The target is a ThiS family protein from Syntrophorhabdaceae.

Target sequence: MKIKIKTTIAIQGMPSEVALEAGTLRDLLDMLLRGSYFAKEVIDRRTGELVLDGLFQVHLNDLPYLQLPDGMETKLRDGDVVTLSPILIGGG

Starting binder: HHLSFEEKRRILTFIFKILVQQLMQEVGGPLSKKELRNILNEARKSFRLNYGIDLSDKKFPFPYFEEVYLELQ

This is the structural model for those sequences.
């Protein structure tokens, strides 16, 4: 399946589209961010898991991931749009 | 609500990296120490706006962020 990636600012090395066989929103974000410019900040060094709180807002098809019934574990579908929005100013 | 020192450093470093990347893209090249100091000040302002806390040079000194910048090169 093909997933479209949007960012609210240009992020070095971030693709505009990713091909996935099957996976969750978490699987996609892990793939995108593990080797990124921000890896040290978004990957918990002790657990190897994503910690996005306070760093990125994440939307799936314009819905904040916290509004999704399965949250980060939401299974992705072909043509889904994932938006990463760095948190820079009191947008909480 | 309660942020540890490590969480504060991680978040401030993230904001710093965002601003560094944006300015490097804008100027088309590497940044000076003066530009990096200005960016760190902007990152502290952003942190204050998000969390209501002033992060001091004493605990989060510029040399640490200069090294962060060099590692991104």

All structures and effects described here come from computer predictions, and none has been confirmed by experiment.

## Step 1: p.Lys17Trp + p.Gln21Met

In the binder's first helix, Lys17 forms a salt bridge with target Glu41, hydrogen-bonds to the Tyr37 backbone and rests against Tyr37 and Phe38. Binder Gln21 hydrogen-bonds to the backbone of target Ala10 and Gln12.

Together, the edits are predicted to impair binding severely, and the model finds no reliable placement for the binder. Trading polar partners for hydrophobic bulk probably costs too much, though either edit could be responsible. The starting design remains the running best.

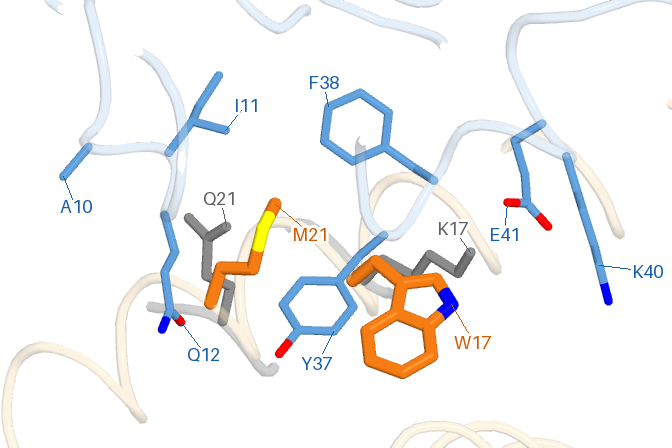
p.Lys17Trp + p.Gln21Met near target Gln12, Tyr37 and Glu41, with old side chains in gray, new ones in orange and target residues in blue. Throughout, dashed lines are the polar contacts of just the one model drawn; the text goes by what most predictions agree on, which may be fewer bonds.

## Step 2: p.Lys8Met + p.Ile15Thr

Also in the first helix, Lys8 has no lasting contact with the target, while Ile15 grazes target Ile87 and Leu88.

This pair is predicted to improve binding and becomes the running best. Met8 stays out of contact, and Thr15 brushes target Leu88 and Ile89. Binder Ile11 gains packing against target Gly54 and Leu88, while binder Ile18 leaves target Ile9. The helix may settle more snugly, but neither edit can be credited alone.

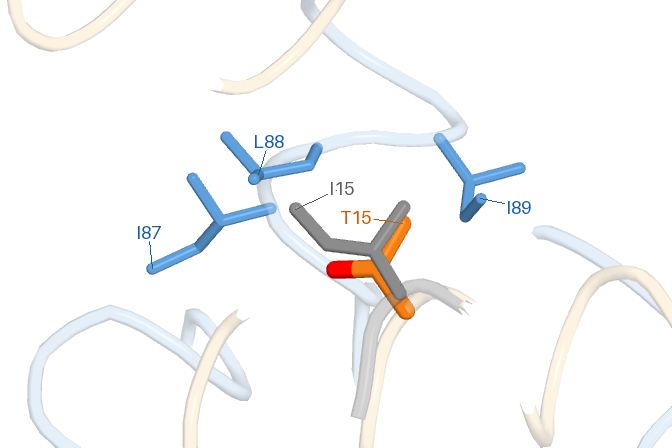
p.Ile15Thr beside target Ile87, Leu88 and Ile89.

## Step 3: p.Arg10Lys

Binder Arg10, early in the first helix, lies against target Glu41.

Predicted binding is essentially unchanged, so the edit is not kept. Lys10 only skims target Glu41 and its surroundings, and binder Arg9 comes near the similarly charged target Arg45. Keeping a long, positive side chain by the acidic Glu41 may be enough here.

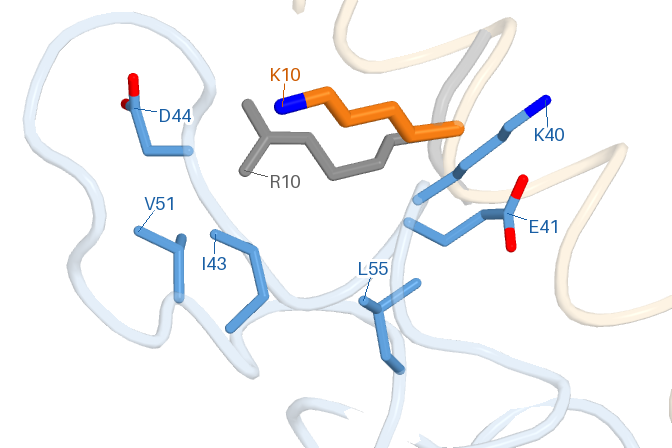
p.Arg10Lys near target Lys40, Glu41, Asp44 and Leu55.

## Step 4: p.Leu72Ile

Leu72, in the binder's third helix, leans on target Tyr37.

Switching to its isomer is predicted to improve binding greatly, giving a new running best that also carries Met8 and Thr15. Ile72 still meets Tyr37, but other contacts move. Binder Phe14 trades target Pro86 for Val42, binder Gln25 gains a hydrogen bond to target Gln12, and binder Tyr51 eases off target Leu88. Isoleucine branches closer to the backbone and may adjust how the binder sits, though the contacts do not explain so large a gain.

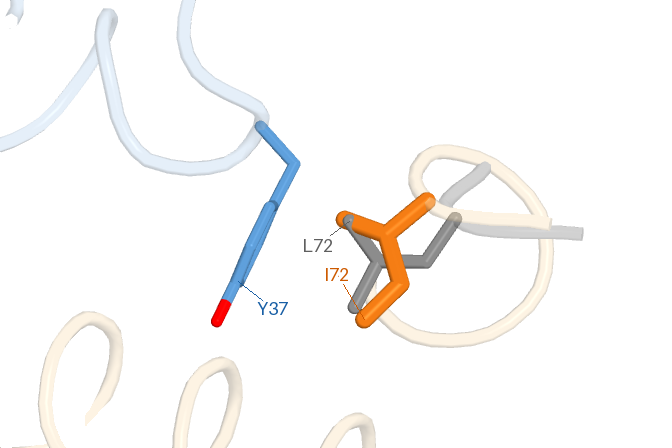
p.Leu72Ile next to target Tyr37.

## Step 5: p.Arg10Tyr + p.Tyr51Thr

In the running best, Arg10 hydrogen-bonds to the backbone of target Glu41 and packs against Glu41, Val51 and Leu55. The binder's Tyr51, in its second helix, lightly touches target Gly54 and Leu88.

The combination is predicted to impair binding and is dropped. Tyr10 retains only the packing on Glu41, and Thr51 makes no stable contact. The loss of arginine's charge and reach could matter, as could the missing ring at position 51.

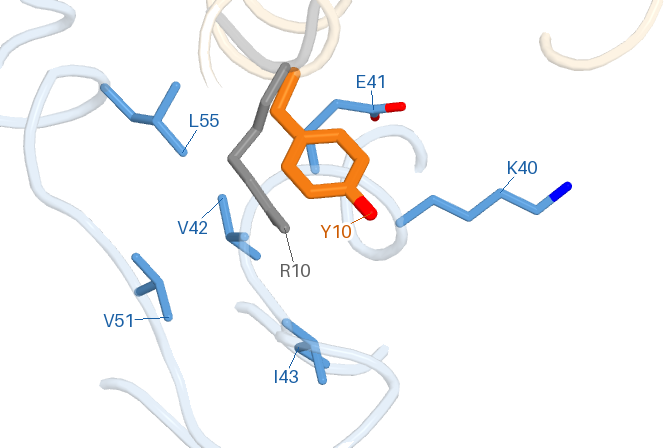
p.Arg10Tyr among target Glu41, Val51 and Leu55.

## Step 6: p.Tyr51Gln

Binder Tyr51, at the fringe of target Gly54 and Leu88, now changes alone.

The edit is predicted to impair binding sharply and is discarded. Gln51 does not engage the target, binder Phe14 slips from target Val42 back to Pro86, and binder Thr15 loses target Ile89. Tyrosine's light contacts hardly account for this, so its ring may support the binder's own shape.

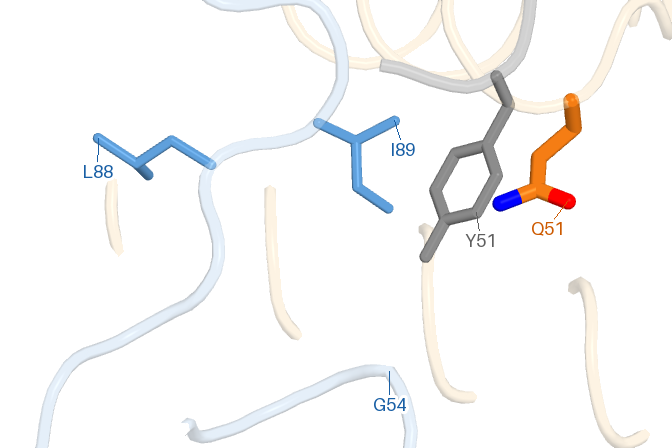
p.Tyr51Gln near target Gly54, Leu88 and Ile89.

## Step 7: p.Leu19Ile + p.Leu23Lys

Along the first helix, Leu19 packs against target Ile89, whereas Leu23 has no regular target partner.

Predicted binding holds about level, and the running best stands. Ile19 preserves the Ile89 contact, as suits a hydrophobic side chain of equal size. Lys23 stays clear of the target, which probably makes its charge easy to tolerate.

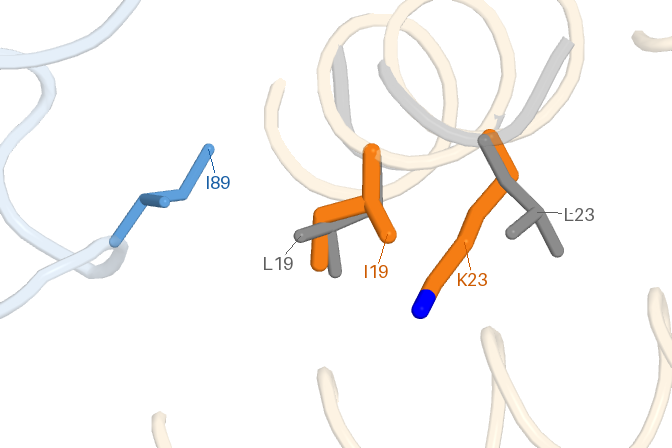
p.Leu19Ile + p.Leu23Lys, shown with target Ile89.

## Step 8: p.Glu71Lys

Glu71, in the binder's third helix, forms a salt bridge with target Lys40.

Reversing the charge is predicted to impair binding heavily, and Glu71 stays. Lys71 finds no stable partner, while binder Phe14 loses target Val42 and binder Gln25 leaves target Gln12. Replacing an attraction with a possible repulsion likely loosens this helix's hold on the target.

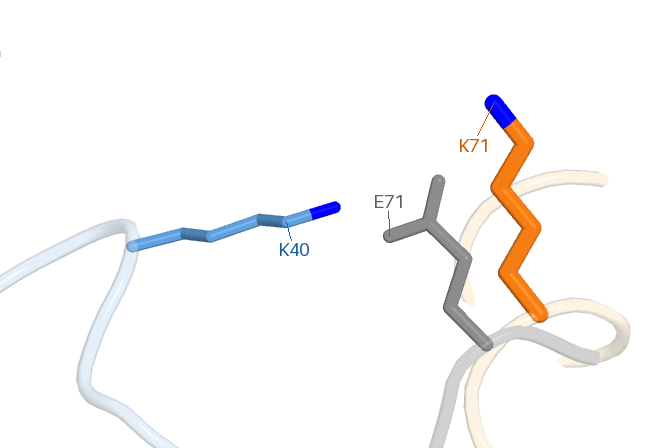
p.Glu71Lys opposite target Lys40.

## Step 9: p.Leu19Phe

Binder Leu19 sits against Ile89, in a loop near the target's C-terminus.

Phenylalanine here is predicted to impair binding markedly and is not adopted. It gives up Ile89 and merely grazes target Leu88, while binder Phe14 and Gln25 again lose target Val42 and Gln12, respectively. Since isoleucine was tolerated, the site seems to suit a compact aliphatic group better than a broad ring.

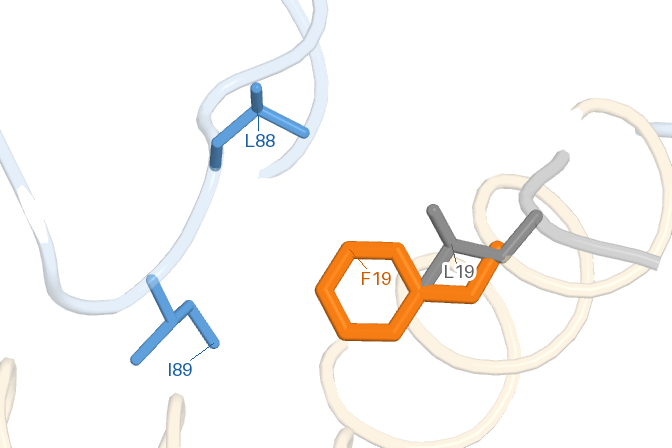
p.Leu19Phe beside target Leu88 and Ile89.

## Step 10: p.Arg10Ile + p.Ile72Trp

Binder Arg10 hydrogen-bonds to the target's Glu41 backbone and packs on Glu41, Val51 and Leu55. Binder Ile72 rests on target Tyr37.

These edits are predicted to impair binding substantially, so both are set aside. Ile10 keeps Glu41 and Leu55 but loses Val51, and its side chain cannot hydrogen-bond. Trp72 still touches Tyr37, yet its bulk may disturb a position already sensitive to shape. Their separate effects are unknown.

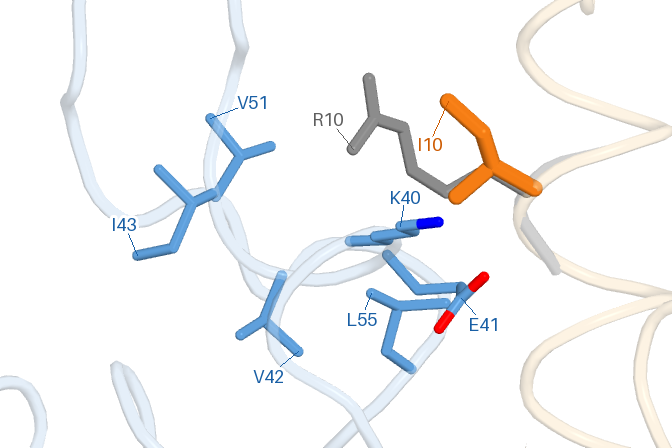
p.Arg10Ile near target Glu41, Val51 and Leu55.

## Step 11: p.Phe14Asn + p.Gln21Ser

Phe14, midway along the binder's first helix, nestles among target Phe38, Glu41, Val42, Leu55 and Phe56. Binder Gln21 now packs against target Gln12 and Tyr37.

Shrinking both is predicted to impair binding drastically, and the pair is abandoned. No dependable bound arrangement emerges. A small polar asparagine would probably leave the largely hydrophobic pocket unfilled, although Ser21 may contribute too.

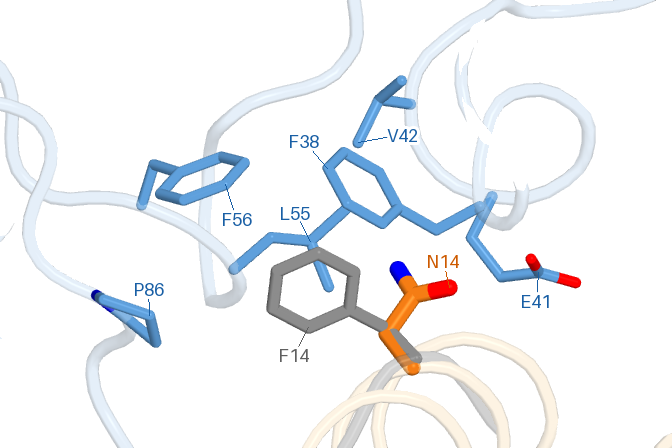
p.Phe14Asn overlaid on the earlier design's pose, with target Phe38, Val42, Leu55 and Phe56.

## Step 12: p.Phe14Tyr

This edit adds only a hydroxyl to binder Phe14, the ring surrounded by target Phe38, Glu41, Val42, Leu55 and Phe56.

It is predicted to impair binding strongly, so phenylalanine remains. Tyr14 hydrogen-bonds to the target's Leu55 backbone and swaps Val42 for Pro86. The binder shifts, with its Ile11 losing target Gly54 and Leu55, and its Ile18 losing target Ile89. Accommodating the hydroxyl apparently costs more in packing than the new bond returns.

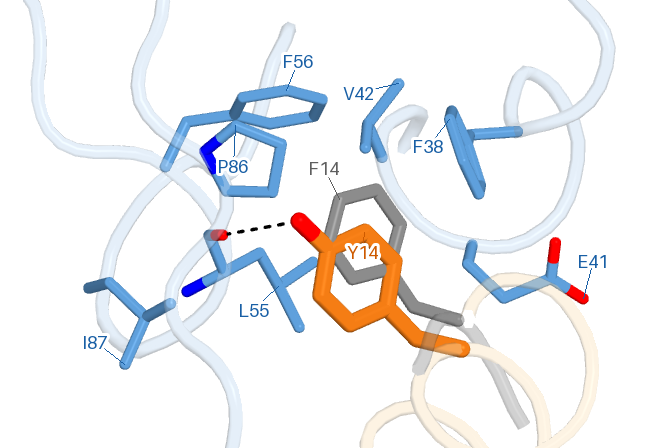
p.Phe14Tyr among target Phe38, Val42, Leu55, Phe56 and Pro86.

## Step 13: p.Ile11Thr

One helical turn before Phe14, binder Ile11 covers target Gly54, Leu55 and Leu88.

Threonine is predicted to impair binding and is not retained. It reaches both leucines but loses Gly54, while binder Tyr51 packs more closely on target Leu88. A smaller, more polar side chain probably covers this greasy patch less well.

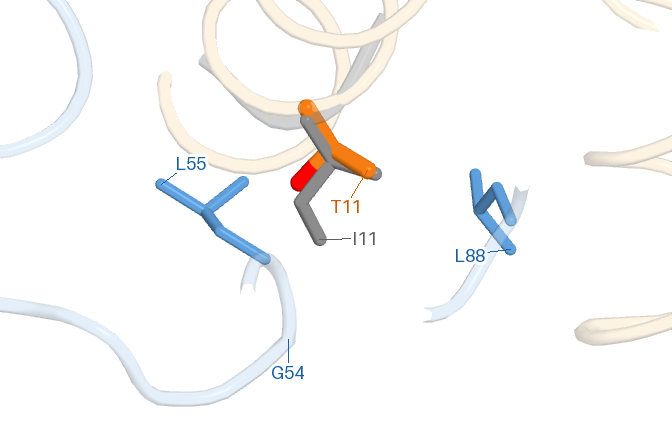
p.Ile11Thr against target Gly54, Leu55 and Leu88.

## Step 14: p.Gln22Ile + p.Glu71Gln

Gln22, in the binder's first helix, just reaches target Ile9 and Ala10. Binder Glu71 pairs with target Lys40.

The double edit is predicted to impair binding, leaving the running best in place. Ile22 gains packing on Ile9, but neutral Gln71 only brushes Lys40. The lost salt bridge is a plausible cause, consistent with step 8, though Ile22 is never tested alone.

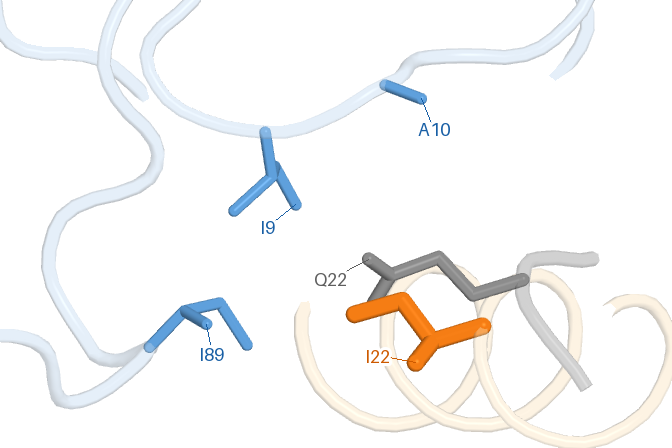
p.Gln22Ile near target Ile9, Ala10 and Ile89.

## Step 15: p.Gln25Ser

Late in the first helix, binder Gln25 packs against target Gln12 and hydrogen-bonds to it.

The edit makes no appreciable difference to predicted binding and is not carried forward. The shorter Ser25 makes only glancing contact with Gln12. That hydrogen bond therefore seems dispensable, and its loss is unlikely to explain the earlier setbacks.

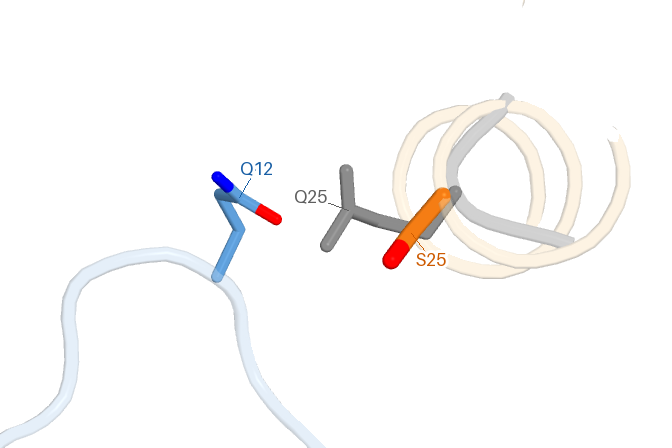
p.Gln25Ser beside target Gln12.

## Step 16: p.Phe14Lys + p.Glu71Asp

Binder Phe14 fills the pocket lined by target Phe38, Val42, Leu55 and Phe56, and binder Glu71 bridges to target Lys40.

The pair is predicted to impair binding considerably and is rejected. Lys14 forms a salt bridge and a backbone hydrogen bond with target Glu41, but of the hydrophobic lining it keeps only Leu55. Asp71 loses Lys40, and the binder shifts position. An underfilled pocket and an acid too short to reach could both contribute.

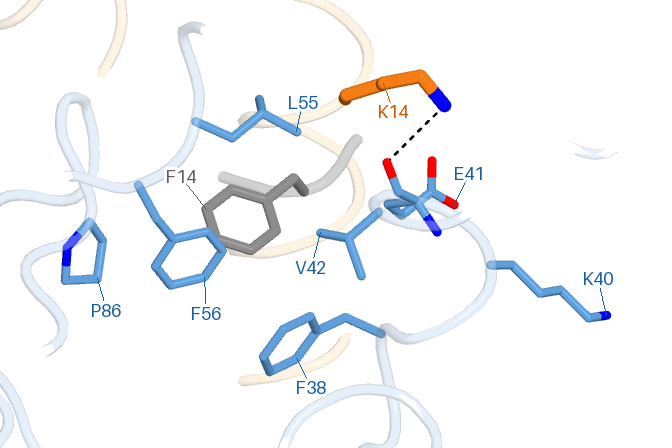
p.Phe14Lys among target Phe38, Glu41, Leu55 and Phe56.

## What the target asks of a binder

The best design overall comes from step 4 and carries p.Lys8Met + p.Ile15Thr + p.Leu72Ile. Its interface is modelled with confidence, and it is predicted to bind far better than the starting design.

Final binder: HHLSFEEMRRILTFTFKILVQQLMQEVGGPLSKKELRNILNEARKSFRLNYGIDLSDKKFPFPYFEEVYLEIQ

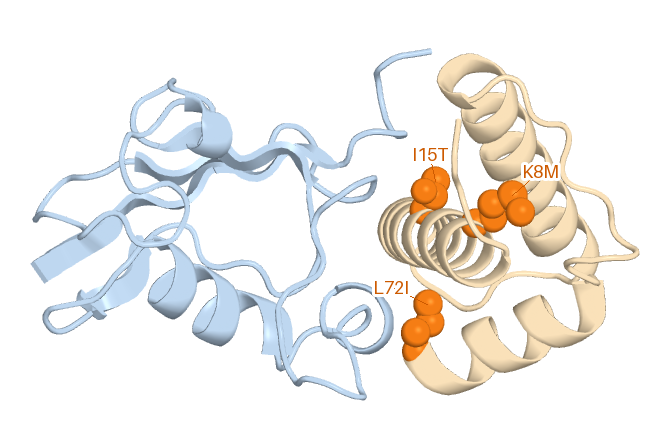
The whole final complex, with the target in pale blue, the binder in pale orange and side chains that differ from the start as orange spheres.

The predictions favor a hydrophobic face on the binder's first helix. That means phenylalanine at position 14 for the target's Phe38, Val42, Leu55 and Phe56 pocket, isoleucine at 11 over target Gly54, Leu55 and Leu88, and leucine or isoleucine at 19 against target Ile89. Binder Ile18 extends this face, and Ser46, Phe47 and Asn50 in the second helix meet target Leu88, though these go untested.

Around that core, the predictions favor glutamate at 71 for target Lys40, isoleucine at 72 on target Tyr37, and tyrosine at 51 despite its light contact. Arginine or lysine at 10 and lysine at 17 appear to suit target Glu41, although the evidence for Lys17 and for Gln21 comes only from paired edits. Binder positions 23 and 25 look more forgiving.

The changes to avoid, on these predictions, are polar groups at 11 or 14, a ring at 19, glutamine at 51 and a positive charge facing target Lys40. A new hydrogen bond or salt bridge is not expected to make up for disturbed packing at the center of the interface.